Designing a minibinder for a glutamine amidotransferase domain-containing protein

The target is a glutamine amidotransferase domain-containing protein from Pseudomonadota.

Target sequence: MGICLGAQLIATTLGGEVYQGHVKEIGWSRLTITSQGLASPLKHLEHVHVLHWHGDTFDLPESSKRLAGSIYYPNQAFAVGLNILALQFHVEVDPKSLERWLIGHATELNQAKIDILKLRQENVLYGQALLDKAKLLLRDWLNQLIPV

Starting binder: SESIIERLLELVDEGNYSGVADLFKVAFRQNLKSIDDELPDQLAEVFRKSLESINNKPERLRFLREFTQVFRELAKDQNDDVLDFLLEFMSRI

Predicted complex (target, then binder):
């Protein structure tokens, strides 16, 4: 399983392209989960908000299954068989780490016109529920792994 | 922990990716037993280097599939401490 930059690494490794998207996607939102996504461990994220923080996106590798998109980008999650899962969004967000990201990326956030107060408020609202569902997702993913 | 990272890098340079996966299992078990905040970052770097050094797609897929079995074996108990560690490691790769 790769998360954010890890998902982009997996995509390029498997022959997909990573490129700069048309908009920086930063904030809390729900995913648009595909029917294949609902049949996967990603089903646990159906009713939670996830944290987006990316300006790049990717094409799907050959033989992959698209599991989710966002309002800005159709490719937010993919799987290759049962053993490989890639997530462009964040599923583990520690409140202290969020504050460091807000401070360290203030210029990026201002250029993208991001409401920093809203990001903090939504992390309080959505962060724990996301973490709880991410653990269920990880448990299901680990249970579906097949020997190679 | 530093010696295990050096051995991992040797295995990467040798192209022994099956050995990389096996030694990752040992390294993860050591991290679960000790508090070493830098080890997850070092292991993530070795994983990225391993994946980037493989020159063909079938071998990359085999490495990814083989490596996920390391996680499966480590997470047999599926307690919260193991899941927390795996989520943190996965967020760094």
């Amino acid at each position: 399983m790769g998360i954010c930059l890890g998902a982009q690494l997996i995509a390029t490794t498997l022959g997909g392209e990573v490129y700069q998207g048309h908009v920086k996607e930063i904030g809390w939102s729900r995913l648009t989960i595909t029917s294949q996504g609902l049949a996967s461990p990603l089903k646990h994220l159906e009713h939670v908000h996830v944290l987006h923080w990316h300006g790049d996106t990717f094409d799907l590798p050959e033989s992959s299954k698209r599991l989710a998109g966002s309002i800005y980008y159709p490719n937010q999650a993919f799987a290759v068989g049962l053993n490989i899962l890639a997530l462009q969004f964040h599923v583990e967000v520690d409140p202290k780490s969020l504050e460091r990201w807000l401070i360290g990326h203030a210029t990026e956030l201002n250029q993208a016109k991001i409401d920093i107060l809203k990001l903090r408020q939504e992390n309080v609202l959505y962060g724990q529920a996301l973490l709880d569902k991410a653990k269920l997702l990880l448990r299901d993913w680990l249970n579906q792994l097949i020997p190679v | 922990s530093e010696s295990i990272i050096e051995r991992l890098l040797e295995l990467v340079d040798e192209g022994n990716y099956s050995g990389v996966a096996d030694l990752f299992k040992v390294a993860f078990r050591q991290n679960l037993k000790s508090i070493d905040d830098e080890l997850p970052d070092q292991l993530a770097e070795v994983f990225r280097k391993s994946l980037e050094s493989i020159n063909n797609k079938p071998e990359r897929l085999r490495f990814l599939r083989e490596f996920t079995q390391v996680f499966r074996e480590l997470a047999k108990d599926q307690n919260d401490d193991v899941l927390d560690f795996l989520l943190e490691f996965m967020s760094r790769i």

All structures and binding effects here are computed, not measured.

1. Binder Phe71 packs against target Trp141, and binder Ser91 grazes target Ile3 and Glu92. Would Phe71Met/Ser91Gly loosen the modelled grip? Prediction: No, it stays about the same. Met71 only brushes target Trp141 and Leu142, Gly91 keeps the faint contacts, and two backbone hydrogen bonds disappear elsewhere. The aromatic ring seems dispensable. The starting design remains the baseline.

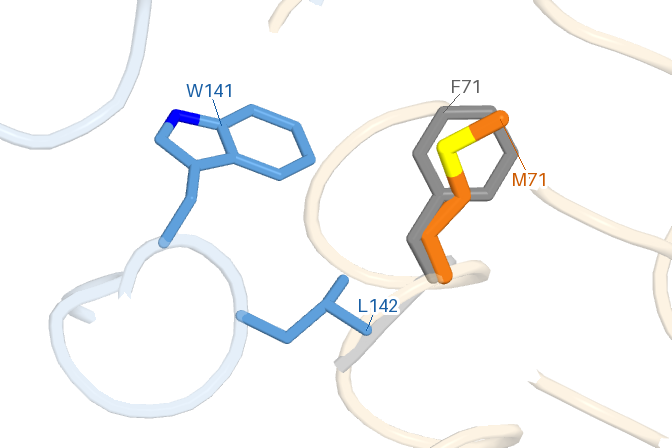
Phe71Met beside target Trp141 and Leu142, with the old side chain gray, the new one orange and target residues blue. Here and below, any dashes link polar atoms that lie close in one sampled model; a bond that most other predictions lack is treated as absent in the text.

2. Binder Glu66 brushes target Val148. Is the Glu66Lys variant predicted to bind more tightly than the baseline? Prediction: No, binding is essentially unchanged. Lysine makes the same marginal contact, so charge probably matters little here. The baseline stands.

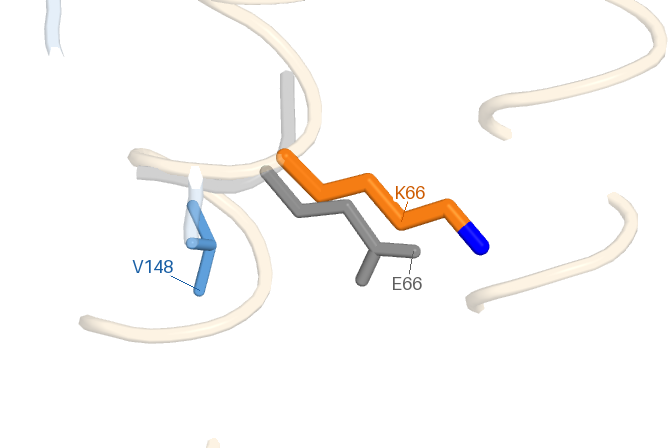
Glu66Lys beside target Val148.

3. Binder Glu52 has no consistent target contact. How does Glu52Asp affect computed binding strength? Prediction: It is essentially unaffected. The shorter acid just grazes target Leu9, apparently too peripheral to matter, and is not kept.

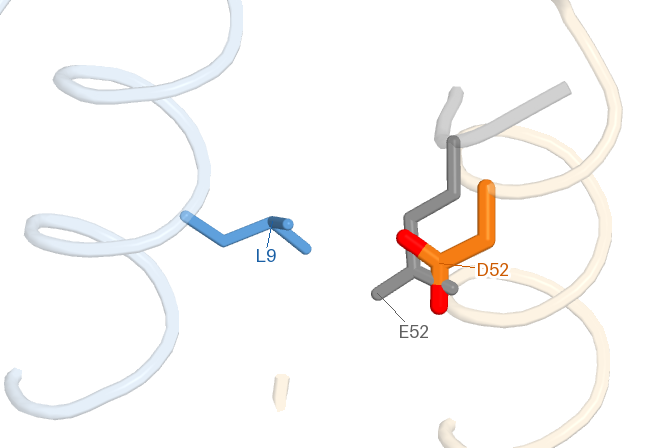
Glu52Asp near target Leu9.

4. Binder Leu64 lightly touches target Leu14. Does Leu64Asn improve predicted affinity? Prediction: No, affinity drops. The variant cannot be placed reliably on the target and is discarded. A polar amide probably suits this hydrophobic spot poorly, even though leucine's direct contact looks minor.

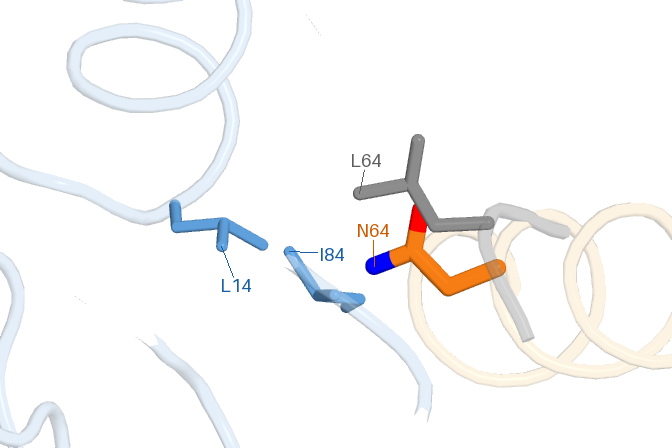
Leu64Asn laid onto the baseline pose, with target Leu14 and Ile84.

5. Binder Asp84 forms a salt bridge with target Lys135. Is it true that Asp84Gln leaves modelled binding unaffected? Prediction: Yes, essentially. Glutamine only skims target Asp94, Leu131 and Lys135, while binder Ser91 gains packing on target Glu92. The salt bridge appears expendable, and the baseline stays.

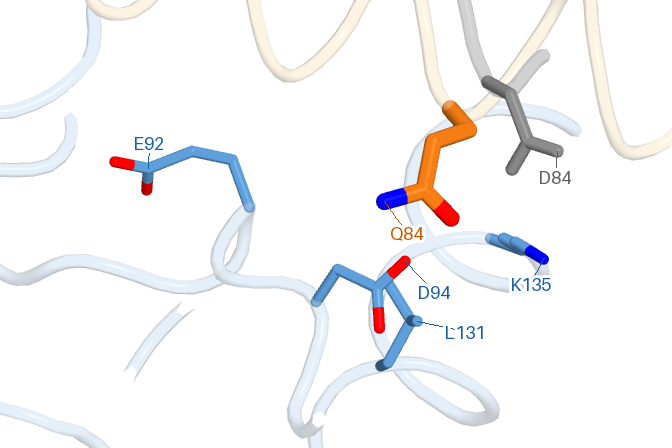
Asp84Gln among target Glu92, Asp94, Leu131 and Lys135.

6. Binder Lys57 packs on target Leu14 and hydrogen-bonds to its backbone, and binder Ile93 shares a backbone hydrogen bond with target Gly6. Which is expected to bind more tightly, Lys57Ile/Ile93Asn or the baseline? Prediction: The baseline, which is retained. The variant has no dependable pose, and this trial cannot apportion the loss between its substitutions.

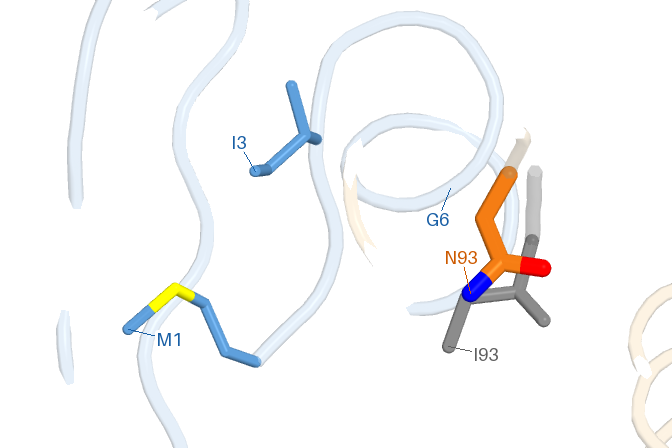
Ile93Asn near target Met1, Ile3 and Gly6.

7. Binder Ile93, the last residue, holds target Gly6 through its backbone. Would Ile93Met weaken the predicted grip? Prediction: No, it is much the same. Methionine loses that bond and rests lightly against target Met1, Gly2, Leu5 and Gly6, so another nonpolar residue seems adequate. It is not carried forward.

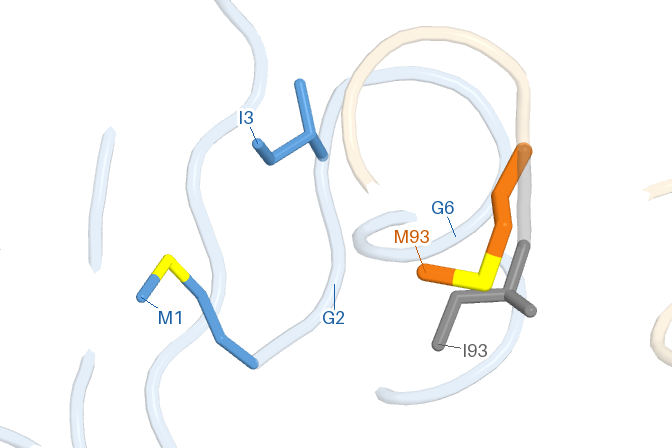
Ile93Met beside target Met1, Gly2, Ile3 and Gly6.

8. Binder Leu61 packs against target Leu14. Does Leu61Val bind more tightly than the baseline in the model? Prediction: No, binding is essentially unchanged. Valine still reaches target Leu14, suggesting that a smaller aliphatic side chain suffices. The baseline stands.

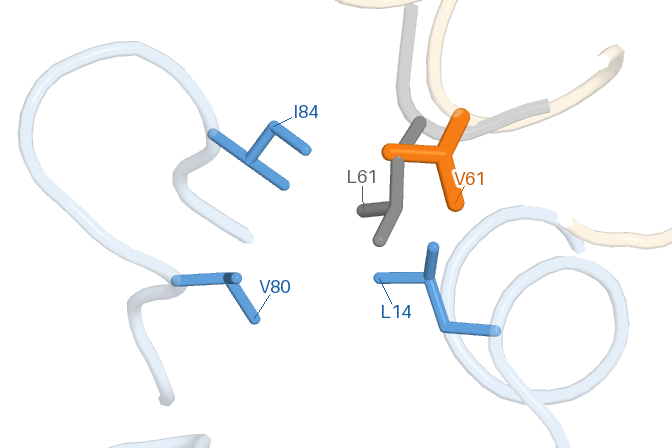
Leu61Val with target Leu14, Val80 and Ile84.

9. Binder Arg72 lies against target Leu145. What does Arg72Tyr do to predicted binding strength? Prediction: Very little. Tyrosine packs on target Leu145 and Pro147, and binder Gln69 moves its hydrogen bond from the backbone of target Ile146 to that of Val148. A ring and an arginine stem may cover this surface comparably well. Arginine stays.

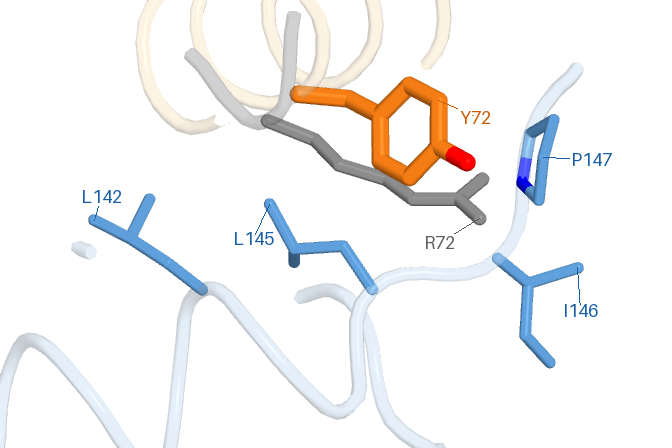
Arg72Tyr with target Leu142, Leu145, Ile146 and Pro147.

10. Binder Thr68 packs on target Asn83, Trp141 and Leu145, the last shared with binder Arg72. Does Thr68His/Arg72Lys improve computed affinity? Prediction: Yes, and this becomes the baseline. His68 packs on target Asn83, Leu145 and Val148 and hydrogen-bonds to the Ile146 backbone, which binder Gln69 releases. Lys72 keeps the contact with target Leu145. Binder Asp37, Asp41 and Arg92 gain salt bridges to target Lys96, Arg100 and Glu92, respectively. These may contribute, but neither substitution can be credited alone.

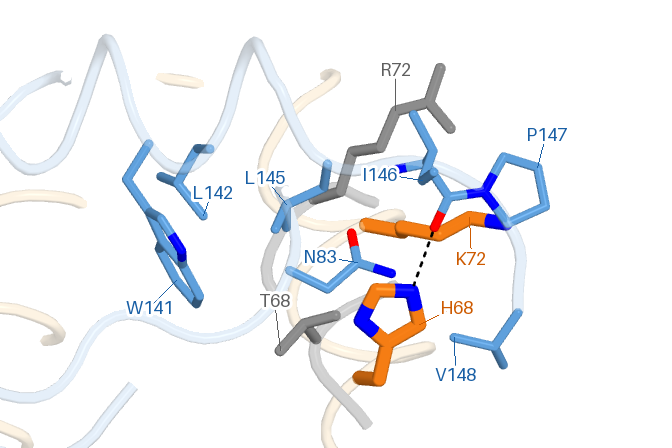
Thr68His/Arg72Lys with target Asn83, Trp141, Leu142 and Leu145 through Val148.

11. Binder Leu61 now grazes target Thr13, while binder Leu87 packs on target Glu92 and Ala134. Would Leu61Trp/Leu87Ala leave predicted binding unaffected? Prediction: No, it falls sharply. No reliable pose emerges, and the pair is dropped. Tryptophan may crowd a site where leucine and valine fit, alanine may leave a cavity, or both.

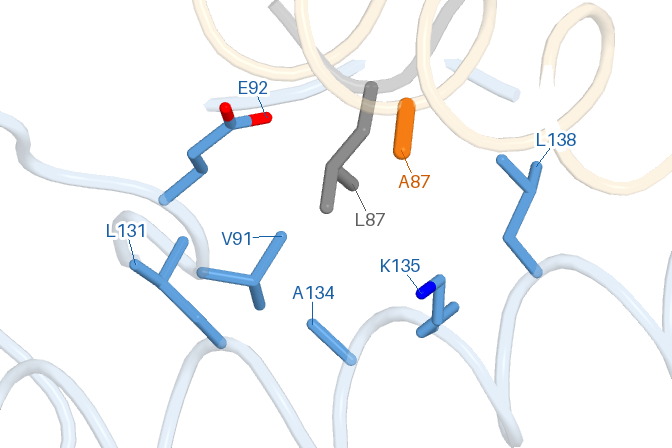
Leu87Ala among target Val91, Glu92, Leu131, Ala134, Lys135 and Leu138.

12. Binder Gln69 brushes target Val148, and binder Gln78 packs on target Arg139 and hydrogen-bonds to it and Asn143. Which binds more tightly in the model, Gln69Ile/Gln78Asp or the baseline? Prediction: The baseline, by a wide margin, so it stays. The variant's placement is uncertain. Aspartate might seem suited to arginine, but it is shorter than glutamine and lacks its side-chain donor, while isoleucine has no polar group. Either change could be responsible.

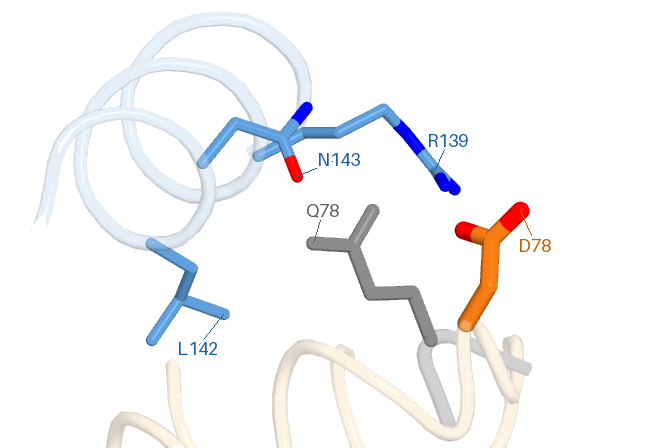
Gln78Asp laid onto the baseline pose, with target Arg139, Leu142 and Asn143.

13. Binder Lys57 now barely reaches target Thr13. Would Lys57Ile alone loosen the computed grip? Prediction: No, the grip tightens, giving a new baseline. Isoleucine packs on target Leu14, plausibly a good hydrophobic match, and the pose shifts. Binder Arg48 gains packing on target Leu9, and binder Leu51 and Arg60 engage target Thr13, while the salt bridges from binder Asp37 and Asp41 vanish. The loss in trial 6 may therefore reflect Ile93Asn or the different background.

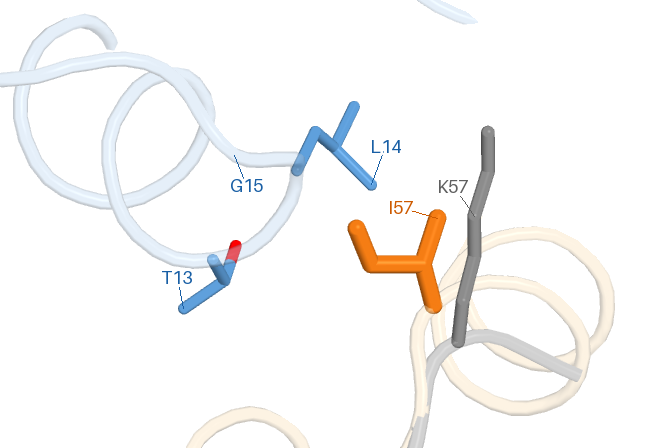
Lys57Ile with target Thr13, Leu14 and Gly15, the old binder laid onto the new pose.

14. Binder Met90 packs on target Met1, Ile3, Leu138 and Trp141 and shares a backbone hydrogen bond with Ile3. Binder Ser91 packs on target Glu92. Is Met90Ala/Ser91Gly expected to bind more tightly than the baseline? Prediction: No, binding is weaker, and the baseline stays. Ala90 keeps the backbone bond but no longer reaches target Leu138 or Trp141, and Gly91 makes only faint contacts. Lost methionine packing is the likelier cause, since Ser91Gly was tolerated in trial 1, although neither is tested alone.

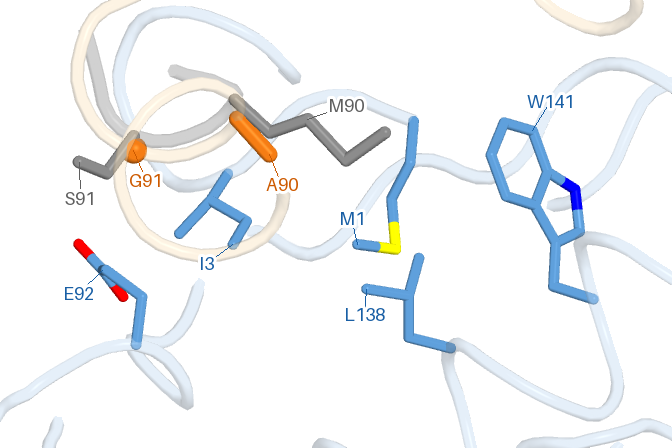
Met90Ala/Ser91Gly with target Met1, Ile3, Glu92, Leu138 and Trp141.

15. Binder His68 now hydrogen-bonds to target Asn83 and Trp141 and packs on both and on Leu145. Binder Asp84 pairs with target Lys135. How does His68Ala/Asp84Gln affect modelled binding strength? Prediction: It increases, and both substitutions are kept. Ala68 packs on target Trp141 and Leu145, while Gln84 packs on target Leu131 and hydrogen-bonds to the Glu92 backbone. Binder Leu64 gains target Ile10, and binder Gln69 regains the backbone of target Ile146. Alanine may let its helix settle closer, but Asp84Gln was neutral only in an earlier background, so the credit remains uncertain.

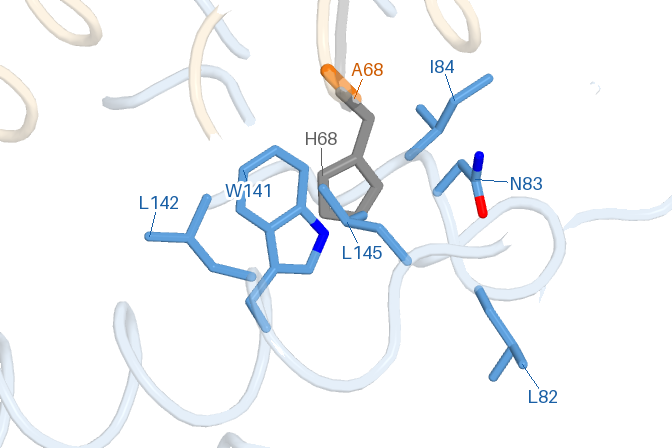
His68Ala with target Leu82, Asn83, Ile84, Trp141, Leu142 and Leu145.

The best design carries Lys57Ile/Thr68Ala/Arg72Lys/Asp84Gln and is predicted to bind far better than the starting binder, with a confidently modelled interface.

Final binder: SESIIERLLELVDEGNYSGVADLFKVAFRQNLKSIDDELPDQLAEVFRKSLESINNIPERLRFLREFAQVFKELAKDQNDDVLQFLLEFMSRI

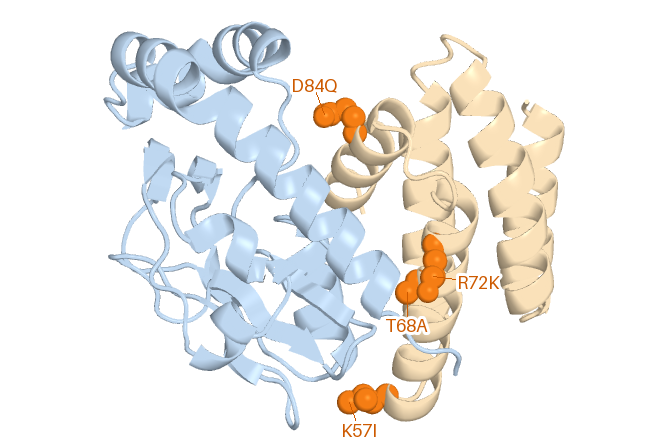
The final complex, with the target pale blue, the binder pale orange and side chains that differ from the start as orange spheres.

The predictions favor hydrophobic coverage of two target regions. Binder Leu51, Ile57, Leu61 and Leu64 supply aliphatic side chains to the patch formed by target Leu9, Ile10, Thr13 and Leu14. Binder Leu83, Leu87 and Met90 bring long nonpolar side chains to target Leu138, with methionine also reaching Met1 and Ile3. Nearby, a small alanine at binder position 68 suits target Trp141 and Leu145, with binder Lys72 alongside.

Around these regions, the favored design uses glutamines at binder positions 69, 78 and 84 to hydrogen-bond with target Ile146, Asn143 and Glu92, respectively, and binder Asp80 to pair with target Lys135 and Arg139. Binder positions 52 and 66 appear to matter little.

The predictions argue against asparagine at binder position 64. On evidence from paired substitutions only, they also discourage shrinking binder Leu87 or Met90, placing tryptophan at 61 or asparagine at 93, and replacing Gln69 and Gln78 together.